Minibinder design against fungal prefoldin subunit 2

This site on prefoldin subunit 2, from a fungus of uncertain classification, asks a binder to cover two chemically different surfaces at once. One is a helical face where greasy side chains lie among acidic ones, so burying the former risks stranding charges away from water. The other is a set of strands bearing mostly hydrophobic groups. The binder is an 80-residue minibinder that meets the site with two helices.

Target sequence: MSTEVVSGANVTPKLSNQETISQFNTMKQELQAIAQKIGELELERDEYQLVIETISPLNGDRKCFRLIGGVLVERTVQDVLPAVKQNMDGIMTLIKQLATSYKKREEEAEAFKQKYNIKIKA

Starting binder: GNQDDDEDKEERKEELMFLLRILMMKLMRLLKMIKKNSKELKKATNSEERMMLKKKLIRLRRRAEEVIEEIAIVIKELNQ

This is the structural model for those sequences.
């Protein structure tokens, strides 16, 4: 019969083979969720960057429309540009934080995989 | 006067056309990304990579649909 639990696990309690595979799959799902959130934020950042590049050369008094919830709202460049820059900076900070968390969790998942000799099927 | 009203309407039209240009540029970028990621998905054999690409394509397509809807709103305003 197959041996189910790896004795001598470092900081983790003994896990059955089924529990070990399930935990690893959970770790991978968490990584995928973080990567998806980063992708969402990168798309949003790129769209803000496009707006910044397009309106930055304009006179601050120039009127421009924003589309908010399907409603056109008239603003000026001097109002819109700082708000968009602030939003983009916040997104860039969050992306950095998520990328750091992703790398740490990726290392933890790899260590878990090695510790329990988990084999990945394609 | 009437001339001032016509200039305000022309200014508003120019502002809407400018917004439309930005939206069209966003859509063109999204379509490029969709095309690129669709090609990558056809080549990918790793199941995790394939799932990430599929999720990215869903996100890109949904955003493109939203941008198309925003374009329709602006065009409707231009026709008023």
């Amino acid at each position: 019969m197959s041996t189910e639990v790896v004795s001598g696990a470092n900081v983790t309690p003994k896990l059955s083979n089924q529990e070990t595979i399930s935990q690893f799959n959970t770790m991978k799902q968490e990584l995928q969720a973080i990567a998806q959130k980063i992708g969402e934020l990168e798309l949003e950042r790129d769209e803000y960057q496009l707006v910044i590049e397009t309106i930055s050369p304009l006179n601050g008094d120039r009127k421009c429309f924003r589309l908010i919830g399907g409603v056109l709202v008239e603003r000026t460049v001097q109002d819109v540009l700082p708000a968009v820059k602030q939003n983009m900076d916040g997104i860039m900070t969050l992306i950095k934080q998520l990328a750091t968390s992703y790398k740490k969790r990726e290392e933890e998942a790899e260590a878990f995989k090695q510790k329990y000799n988990i084999k990945i099927k394609a | 006067g009437n001339q001032d009203d016509d200039e305000d309407k022309e200014e508003r039209k120019e502002e809407l056309m400018f917004l439309l240009r930005i939206l069209m540029m966003k859509l063109m970028r999204l379509l490029k990304m969709i095309k690129k990621n669709s090609k990558e998905l056809k080549k990918a054999t790793n199941s995790e990579e394939r799932m990430m690409l599929k999720k990215k394509l869903i996100r890109l397509r949904r955003r493109a649909e939203e941008v198309i809807e925003e374009i329709a709103i602006v065009i409707k305003e231009l026709n008023q």

All structures and outcomes here are predicted, and none rests on a binding measurement. Each mutant is compared with the baseline, the best design up to that point. Target residues are always identified as such, and all others belong to the binder.

At the start, helix 1 runs from the target's strand residue Phe65 across to its helical residues Thr54, Leu50 and Leu43. Helix 2 lies against the target's Gln32, Glu40 and Leu43 and reaches its strand residues Leu67 and Leu72. Lys26 and Arg63 both form salt bridges with the target's Glu47.

The modeled complex suggests that Arg12Ala/Leu19Val, versus the starting design, greatly loosens binding. Both original helix 1 residues rest against the target's Phe65, and the mutant cannot be placed with confidence. Shortening both may leave that ring poorly covered, though their separate effects are unknown.

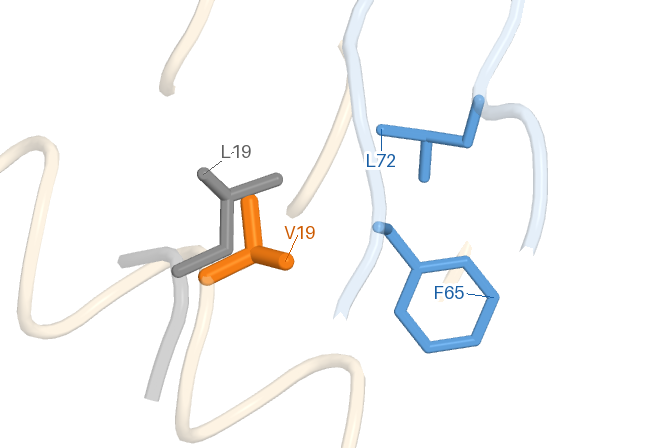
Leu19Val beside the target's Phe65 and Leu72, with the old side chain gray, the new one orange and target residues blue. Only one of the repeated predictions is pictured each time, with dashes for its possible hydrogen bonds; a bond that most other predictions lack is treated as absent in the text.

Grafting Leu30His/Met33Leu/Glu70Met/Glu77Thr onto the baseline is predicted to loosen its grip severely. In the baseline, Leu30 meets the target's Leu43 and Met33 grazes it, while on helix 2 Glu70 and Glu77 lie against the target's Leu67 and Leu72. No reliable binding mode emerges, so the loss cannot be traced to one contact.

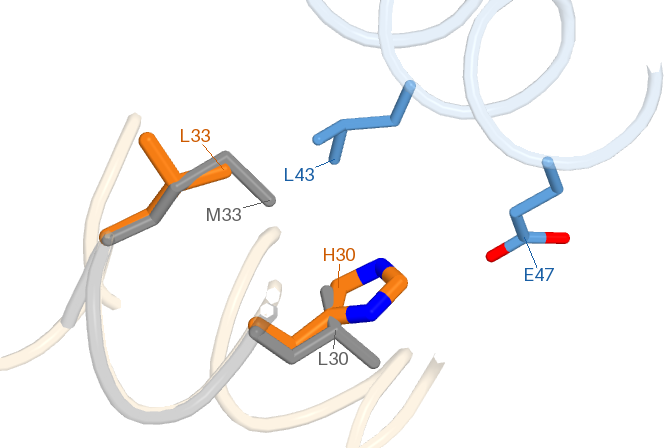
Leu30His and Met33Leu near the target's Leu43 and Glu47.

Taken as a set, Glu11Trp/Leu30His/Arg59Asn/Glu70Trp appears in the model to disfavor binding strongly. Glu11 originally brushes the target's Lys63, and Arg59 lies across its Gly39 and Glu40. The placement is again uncertain. This mutant and the previous one both put a polar histidine at position 30 and remove the acid at 70, making those changes plausible suspects.

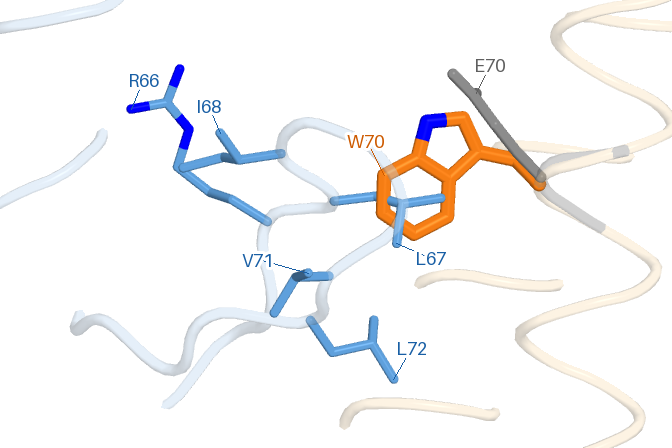
Glu70Trp, laid onto the earlier design's pose, near the target's Arg66, Leu67, Ile68, Val71 and Leu72.

Once Leu19Phe/Lys26Ser is introduced, the predicted interaction weakens. Phe19 reaches beyond the target's Phe65 to its Arg66, Leu67 and Leu72. However, the short Ser26 gives up the salt bridge to the target's Glu47 and hardly reaches its Leu50, and Leu30 comes off the target's Leu43. Wider contact on the strands apparently does not repay the losses on the helix.

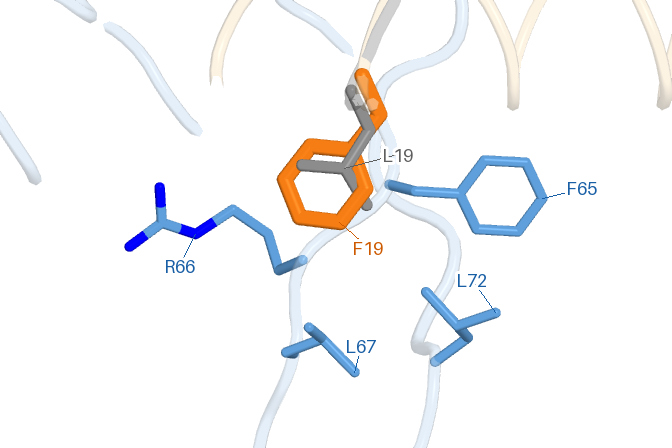
Leu19Phe with the target's Phe65, Arg66, Leu67 and Leu72.

The modeled complex suggests that Glu15Ala/Leu23Lys tightens binding, and this mutant becomes the baseline. Glu15 sits close to the target's like-charged Glu74. Alanine removes that pairing, keeps contact with the target's Lys63 and Phe65, and adds its Cys64. Lys23 reaches the target's Leu67, where leucine had no steady partner, and Glu11 gains a salt bridge to the target's Lys63. Relief of repulsion is a likely contributor, but the edits are not tested apart.

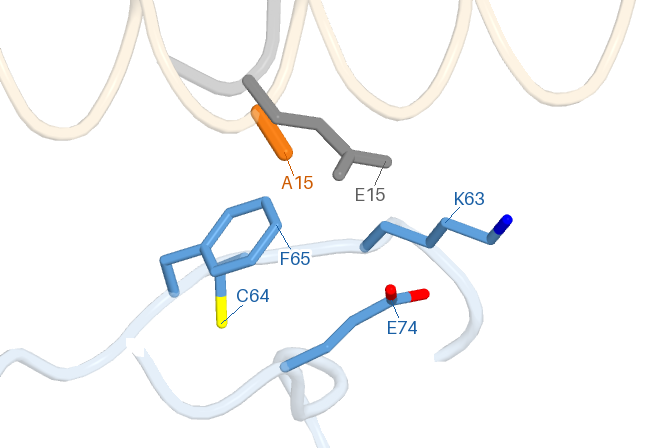
Glu15Ala among the target's Lys63, Cys64, Phe65 and Glu74.

Grafting Glu14Leu/Arg29Gln/Leu30Phe/Met33Phe onto this baseline is expected to loosen its grip sharply. The binder shifts, and neither new phenylalanine finds a steady partner, nor does Leu14. Position 29 trades the target's Leu50 and a salt bridge with its Glu53 for contact with its Leu43. Glu11 and Ala15 both lose the target's Lys63. The rings may be too bulky for the space around the target's Leu43.

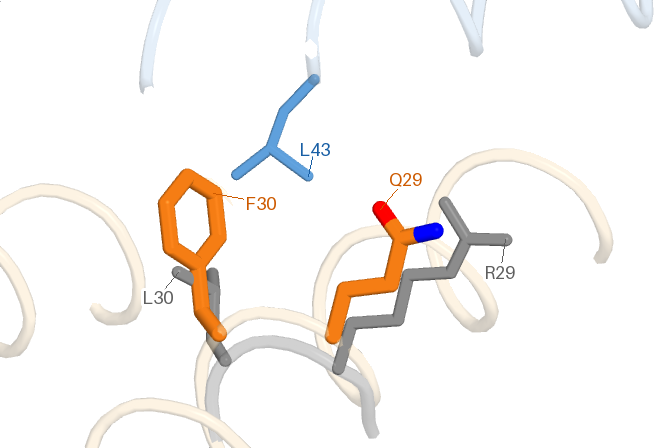
Arg29Gln and Leu30Phe near the target's Leu43, with the old binder laid onto the new pose.

Taken as a pair, Phe18Leu/Glu70Lys appears to disfavor binding heavily in the prediction. In the baseline, Phe18 covers the target's Thr54, Ile55 and Leu58, and Glu70 touches its Leu67. The mutant adopts a different pose in which neither position holds a steady contact, and the contacts do not reveal which edit drives the move.

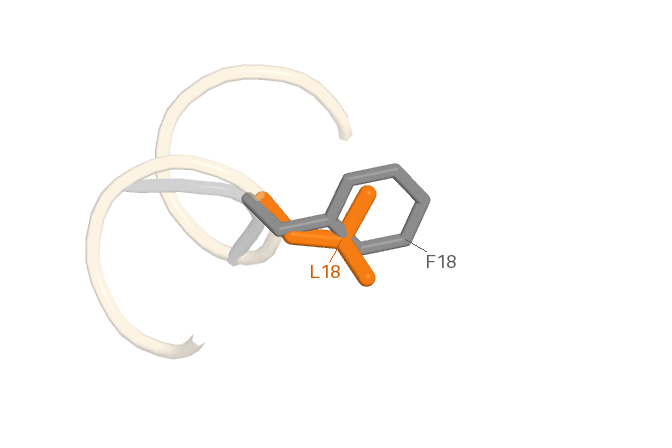
Phe18Leu, with the old binder laid onto the new pose and no target residue close enough to draw.

Once Arg29Gln/Arg59Gln is introduced, the computed interaction weakens. Gln29 loses the salt bridge to the target's Glu53 and only skims its Leu50. Gln59 hydrogen-bonds to the backbone of the target's Gln36 and touches its Glu40 and Leu43. Other hydrogen bonds appear, but Ile73 leaves the target's Leu67. Removing two positive charges opposite an acidic helix may cost more than the new bonds return.

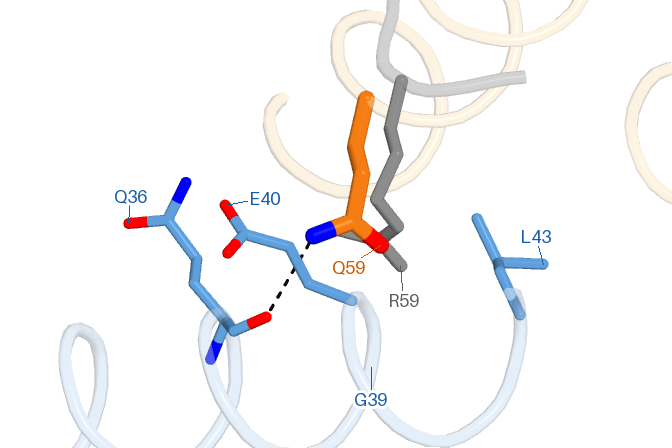
Arg59Gln with the target's Gln36, Gly39, Glu40 and Leu43.

The modeled complex suggests that Glu14Asp/Arg59Ala does not appreciably change binding, so the baseline stays. Asp14 forms a salt bridge with the target's Arg62, where glutamate had no steady contact. Ala59 scarcely reaches the target's Glu40, and Lys26 slips off its Leu50. Either the gain offsets the losses or Arg59 contributes little.

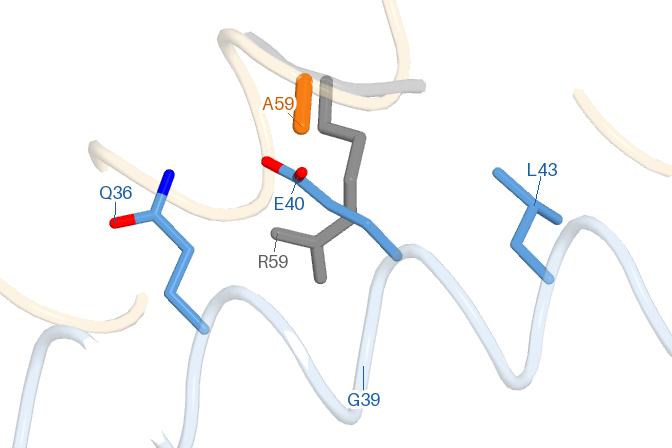
Arg59Ala opposite the target's Gln36, Gly39, Glu40 and Leu43.

Grafting Leu16Glu/Lys23Glu/Leu30Phe/Arg59Val onto the baseline is predicted to loosen its grip drastically. Glu16 keeps the target's Phe65 but loses its Leu72, and Glu23 lets go of its Leu67. Phe30 meets the target's Glu47 instead of its Leu43, which Arg63 also loses, while Val59 retains only the target's Glu40. Adding acids near an acidic surface while uncovering its leucines probably explains much of the loss.

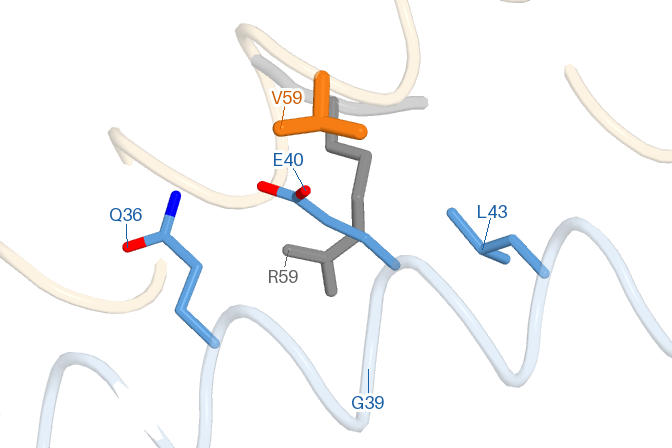
Arg59Val near the target's Gln36, Gly39, Glu40 and Leu43.

Taken together, Glu70Arg/Glu77Pro appears in the model to disfavor binding strongly. The original glutamates lie against the target's Leu67 and Leu72, and the mutant has no dependable pose. Proline lacks a backbone hydrogen-bond donor and could disturb the end of helix 2, but the charge reversal at 70 could also be responsible.

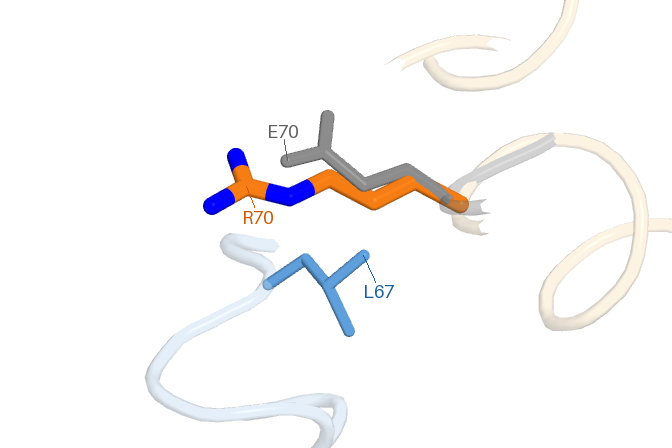
Glu70Arg near the target's Leu67, with the mutant laid onto the earlier design's pose.

Once Ile22Leu/Glu70Met is introduced, the predicted interaction weakens greatly. Leu22 keeps the target's Thr54 and adds its Val51, and Met70 still touches its Leu67. Nearby, Lys23 loses the target's Leu67 and Lys26 its Leu50. These modest contact changes do not explain so large a drop.

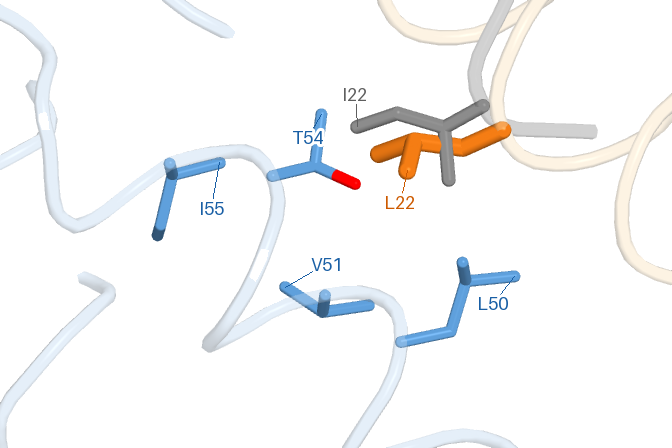
Ile22Leu among the target's Leu50, Val51, Thr54 and Ile55.

The modeled complex suggests that Lys26Phe/Lys55Ile leaves binding about the same, and the edits are not kept. Phe26 spreads over the target's Asp46, Glu47 and Leu50, while Ile55, on helix 2, loses the target's Gln36 and only grazes its Gln32. Lys23 turns to form a salt bridge with the target's Glu47, Ile22 gains its Val51, and Arg59 its Leu43. Both Lys23 and Ile73 leave the target's Leu67, so gains on the helix may be balanced by losses on the strand.

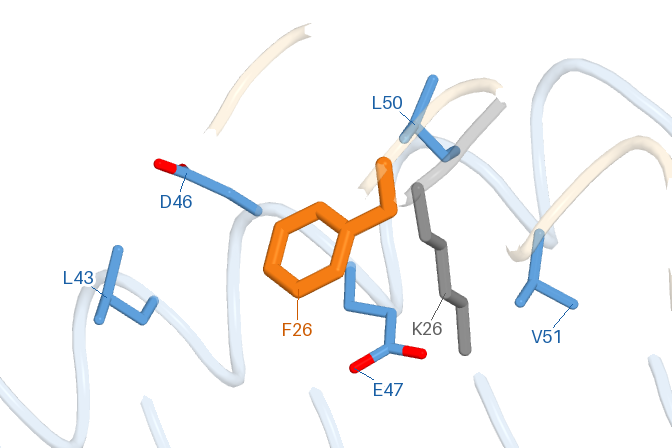
Lys26Phe with the target's Leu43, Asp46, Glu47, Leu50 and Val51.

Grafting Leu19Phe/Lys26Val/Leu60Trp/Arg63Ala onto the baseline is expected to loosen its grip. Phe19 again spreads across the strands, but Leu16 loses the target's Leu72. Val26 does not reach the target's Leu50, and Trp60 meets its Leu43 just as leucine does. Ala63 gives up the salt bridge to the target's Glu47, which now has Glu70 close by. Lys23 pairs with that target acid, apparently without making up the loss.

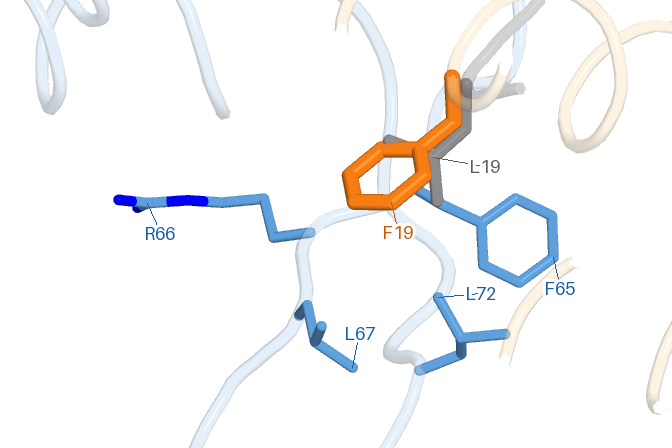
Leu19Phe against the target's Phe65, Arg66, Leu67 and Leu72.

Taken as a pair, Phe18Lys/Lys23Ile appears to disfavor binding severely in the prediction. The binder takes a different pose, with position 18 off the target's Thr54, Ile55 and Leu58 and position 23 off its Leu67. A positive charge on that largely hydrophobic patch may fit poorly, though losing Lys23 could matter as much.

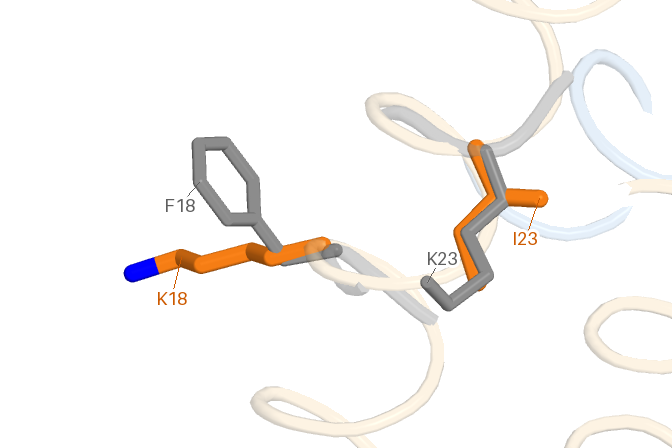
Phe18Lys and Lys23Ile, with the old binder laid onto the new pose and no target residue near enough to draw.

Once Phe18Leu/Lys26Phe/Arg29Gln/Lys55Ile is introduced, the predicted interaction strengthens, and this mutant becomes the baseline. Leu18 keeps only the target's Leu58, Gln29 stays on its Leu50 without the bridge to its Glu53, and Ile55 just skims its Gln36. Phe26 and the neighboring contacts rearrange as they do with Lys26Phe/Lys55Ile alone, including the bridge from Lys23 to the target's Glu47. Since that pair is neutral, the gain depends on adding Phe18Leu, Arg29Gln or both. Smaller side chains may let helix 1 settle better, although the contacts do not establish this.

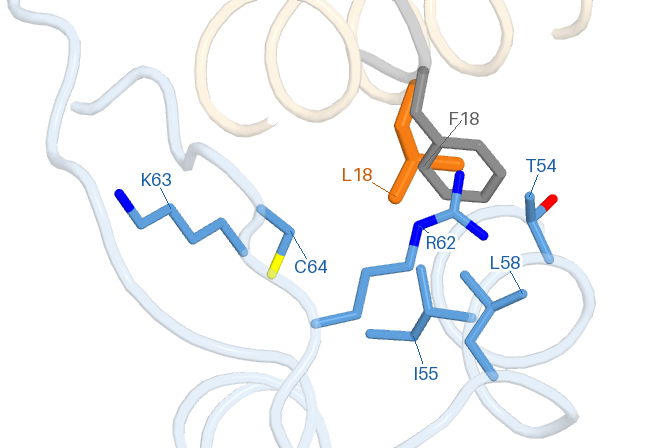
Phe18Leu near the target's Thr54, Ile55, Leu58, Arg62, Lys63 and Cys64.

The modeled complex suggests that Ala15Val/Leu19His/Val74Phe/Glu77Asp, versus the new baseline, greatly loosens binding. Val15 and His19 keep their predecessors' partners, and Phe74 sits more fully on the target's Leu72, which the shorter Asp77 no longer reaches. Arg12 and Leu16 lose the target's Phe65, Glu70 loses its Leu67, and Glu11 nears its like-charged Glu74. Extra bulk and a polar ring may disturb the close fit to the strands.

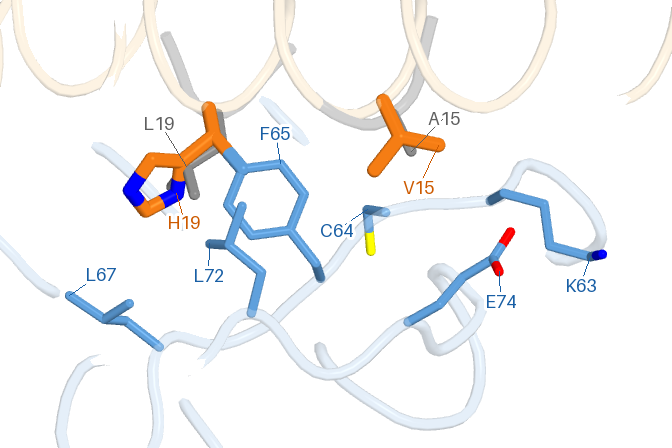
Ala15Val and Leu19His with the target's Lys63, Cys64, Phe65, Leu67, Leu72 and Glu74.

Grafting Ile22Gly/Met25Ile/Gln29Lys/Glu70Ile onto the baseline is predicted to loosen its grip. Gly22 abandons the target's Val51 and Thr54, and Lys29 loses its Leu50, although Ile25 stays on that leucine. Ile70 keeps the target's Leu67 and removes a like-charge pairing with its Glu47. Any benefit is seemingly outweighed, perhaps because glycine leaves a gap and destabilizes helices.

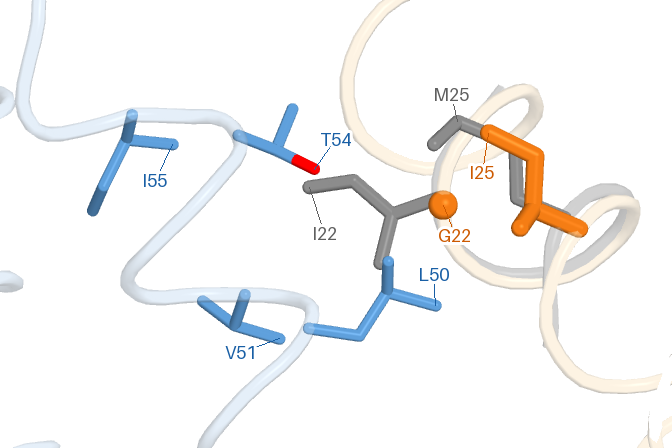
Ile22Gly and Met25Ile facing the target's Leu50, Val51, Thr54 and Ile55.

Taken as a set, Leu18Glu/Arg59Leu/Val74Ile/Glu77Lys appears binding-neutral in the model, and the baseline stays. Position 18 moves from the target's Leu58 to its Thr54. Leu59 lies along the target's Gln36, Gly39 and Glu40 but loses arginine's hydrogen bond and the contact with the target's Leu43. Positions 74 and 77 meet the target's Leu72 much as before. Arg12 gains a salt bridge to the target's Glu74 while Met25 loses its Leu50, so the changes may roughly cancel.

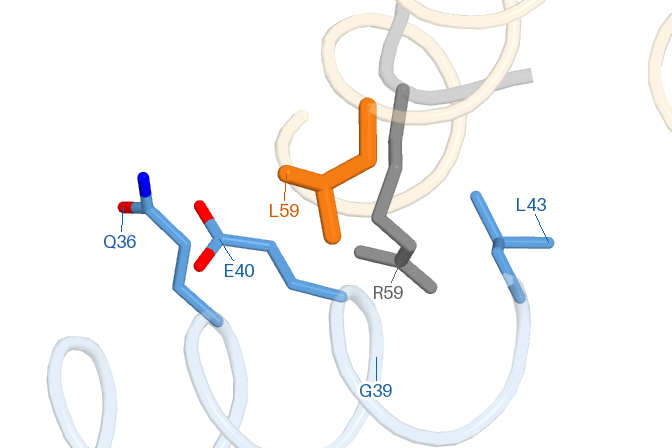
Arg59Leu with the target's Gln36, Gly39, Glu40 and Leu43.

The best design overall carries Glu15Ala/Phe18Leu/Leu23Lys/Lys26Phe/Arg29Gln/Lys55Ile. It is predicted to bind far better than the starting design, and its interface is modeled with confidence.

Final binder: GNQDDDEDKEERKEALMLLLRIKMMFLMQLLKMIKKNSKELKKATNSEERMMLKIKLIRLRRRAEEVIEEIAIVIKELNQ

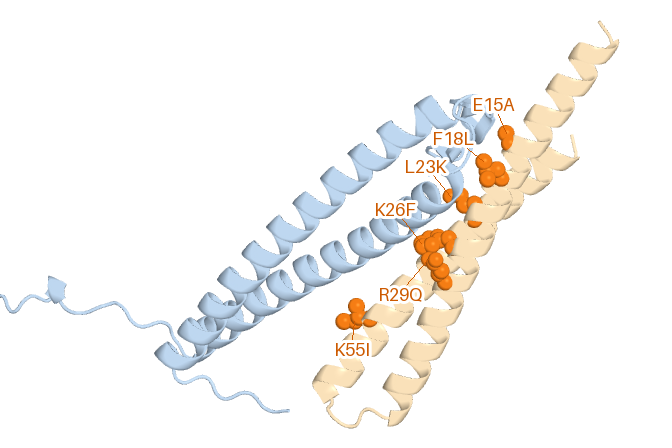
The whole final complex, with the target pale blue, the binder pale orange and side chains that differ from the start as orange spheres.

On the target's strands, the predictions favor a close, mostly nonpolar fit around its Phe65, supplied by Arg12, Leu16, Leu19 and a small, uncharged Ala15. Glu11 pairs with the target's Lys63, while Ile73 and Glu77 cover its Leu72. Every mutant that replaces Leu19 is predicted to bind worse, including those in which it makes more contacts.

On the target's helix, the predictions favor Ile22 against its Val51 and Thr54, Met25 and Gln29 on its Leu50, and a side chain at 26 large enough to span its Glu47 and Leu50. Met33 and Leu60 cover the target's Leu43, and the long basic side chains of Lys23 and Arg63 pair with its Glu47. Positions 18, 59 and 77 accept quite different chemistry in some combinations.

The predictions argue against acids at 15, 16 or 23, short side chains at 22 or 26, and rings at 30. They also favor leaving Glu70 alone despite its nearness to the target's Glu47, since every mutant that changes it fares worse, for reasons the contacts do not settle. All of these edits come in groups, so the preferences are inferences from combinations and no position is tested alone.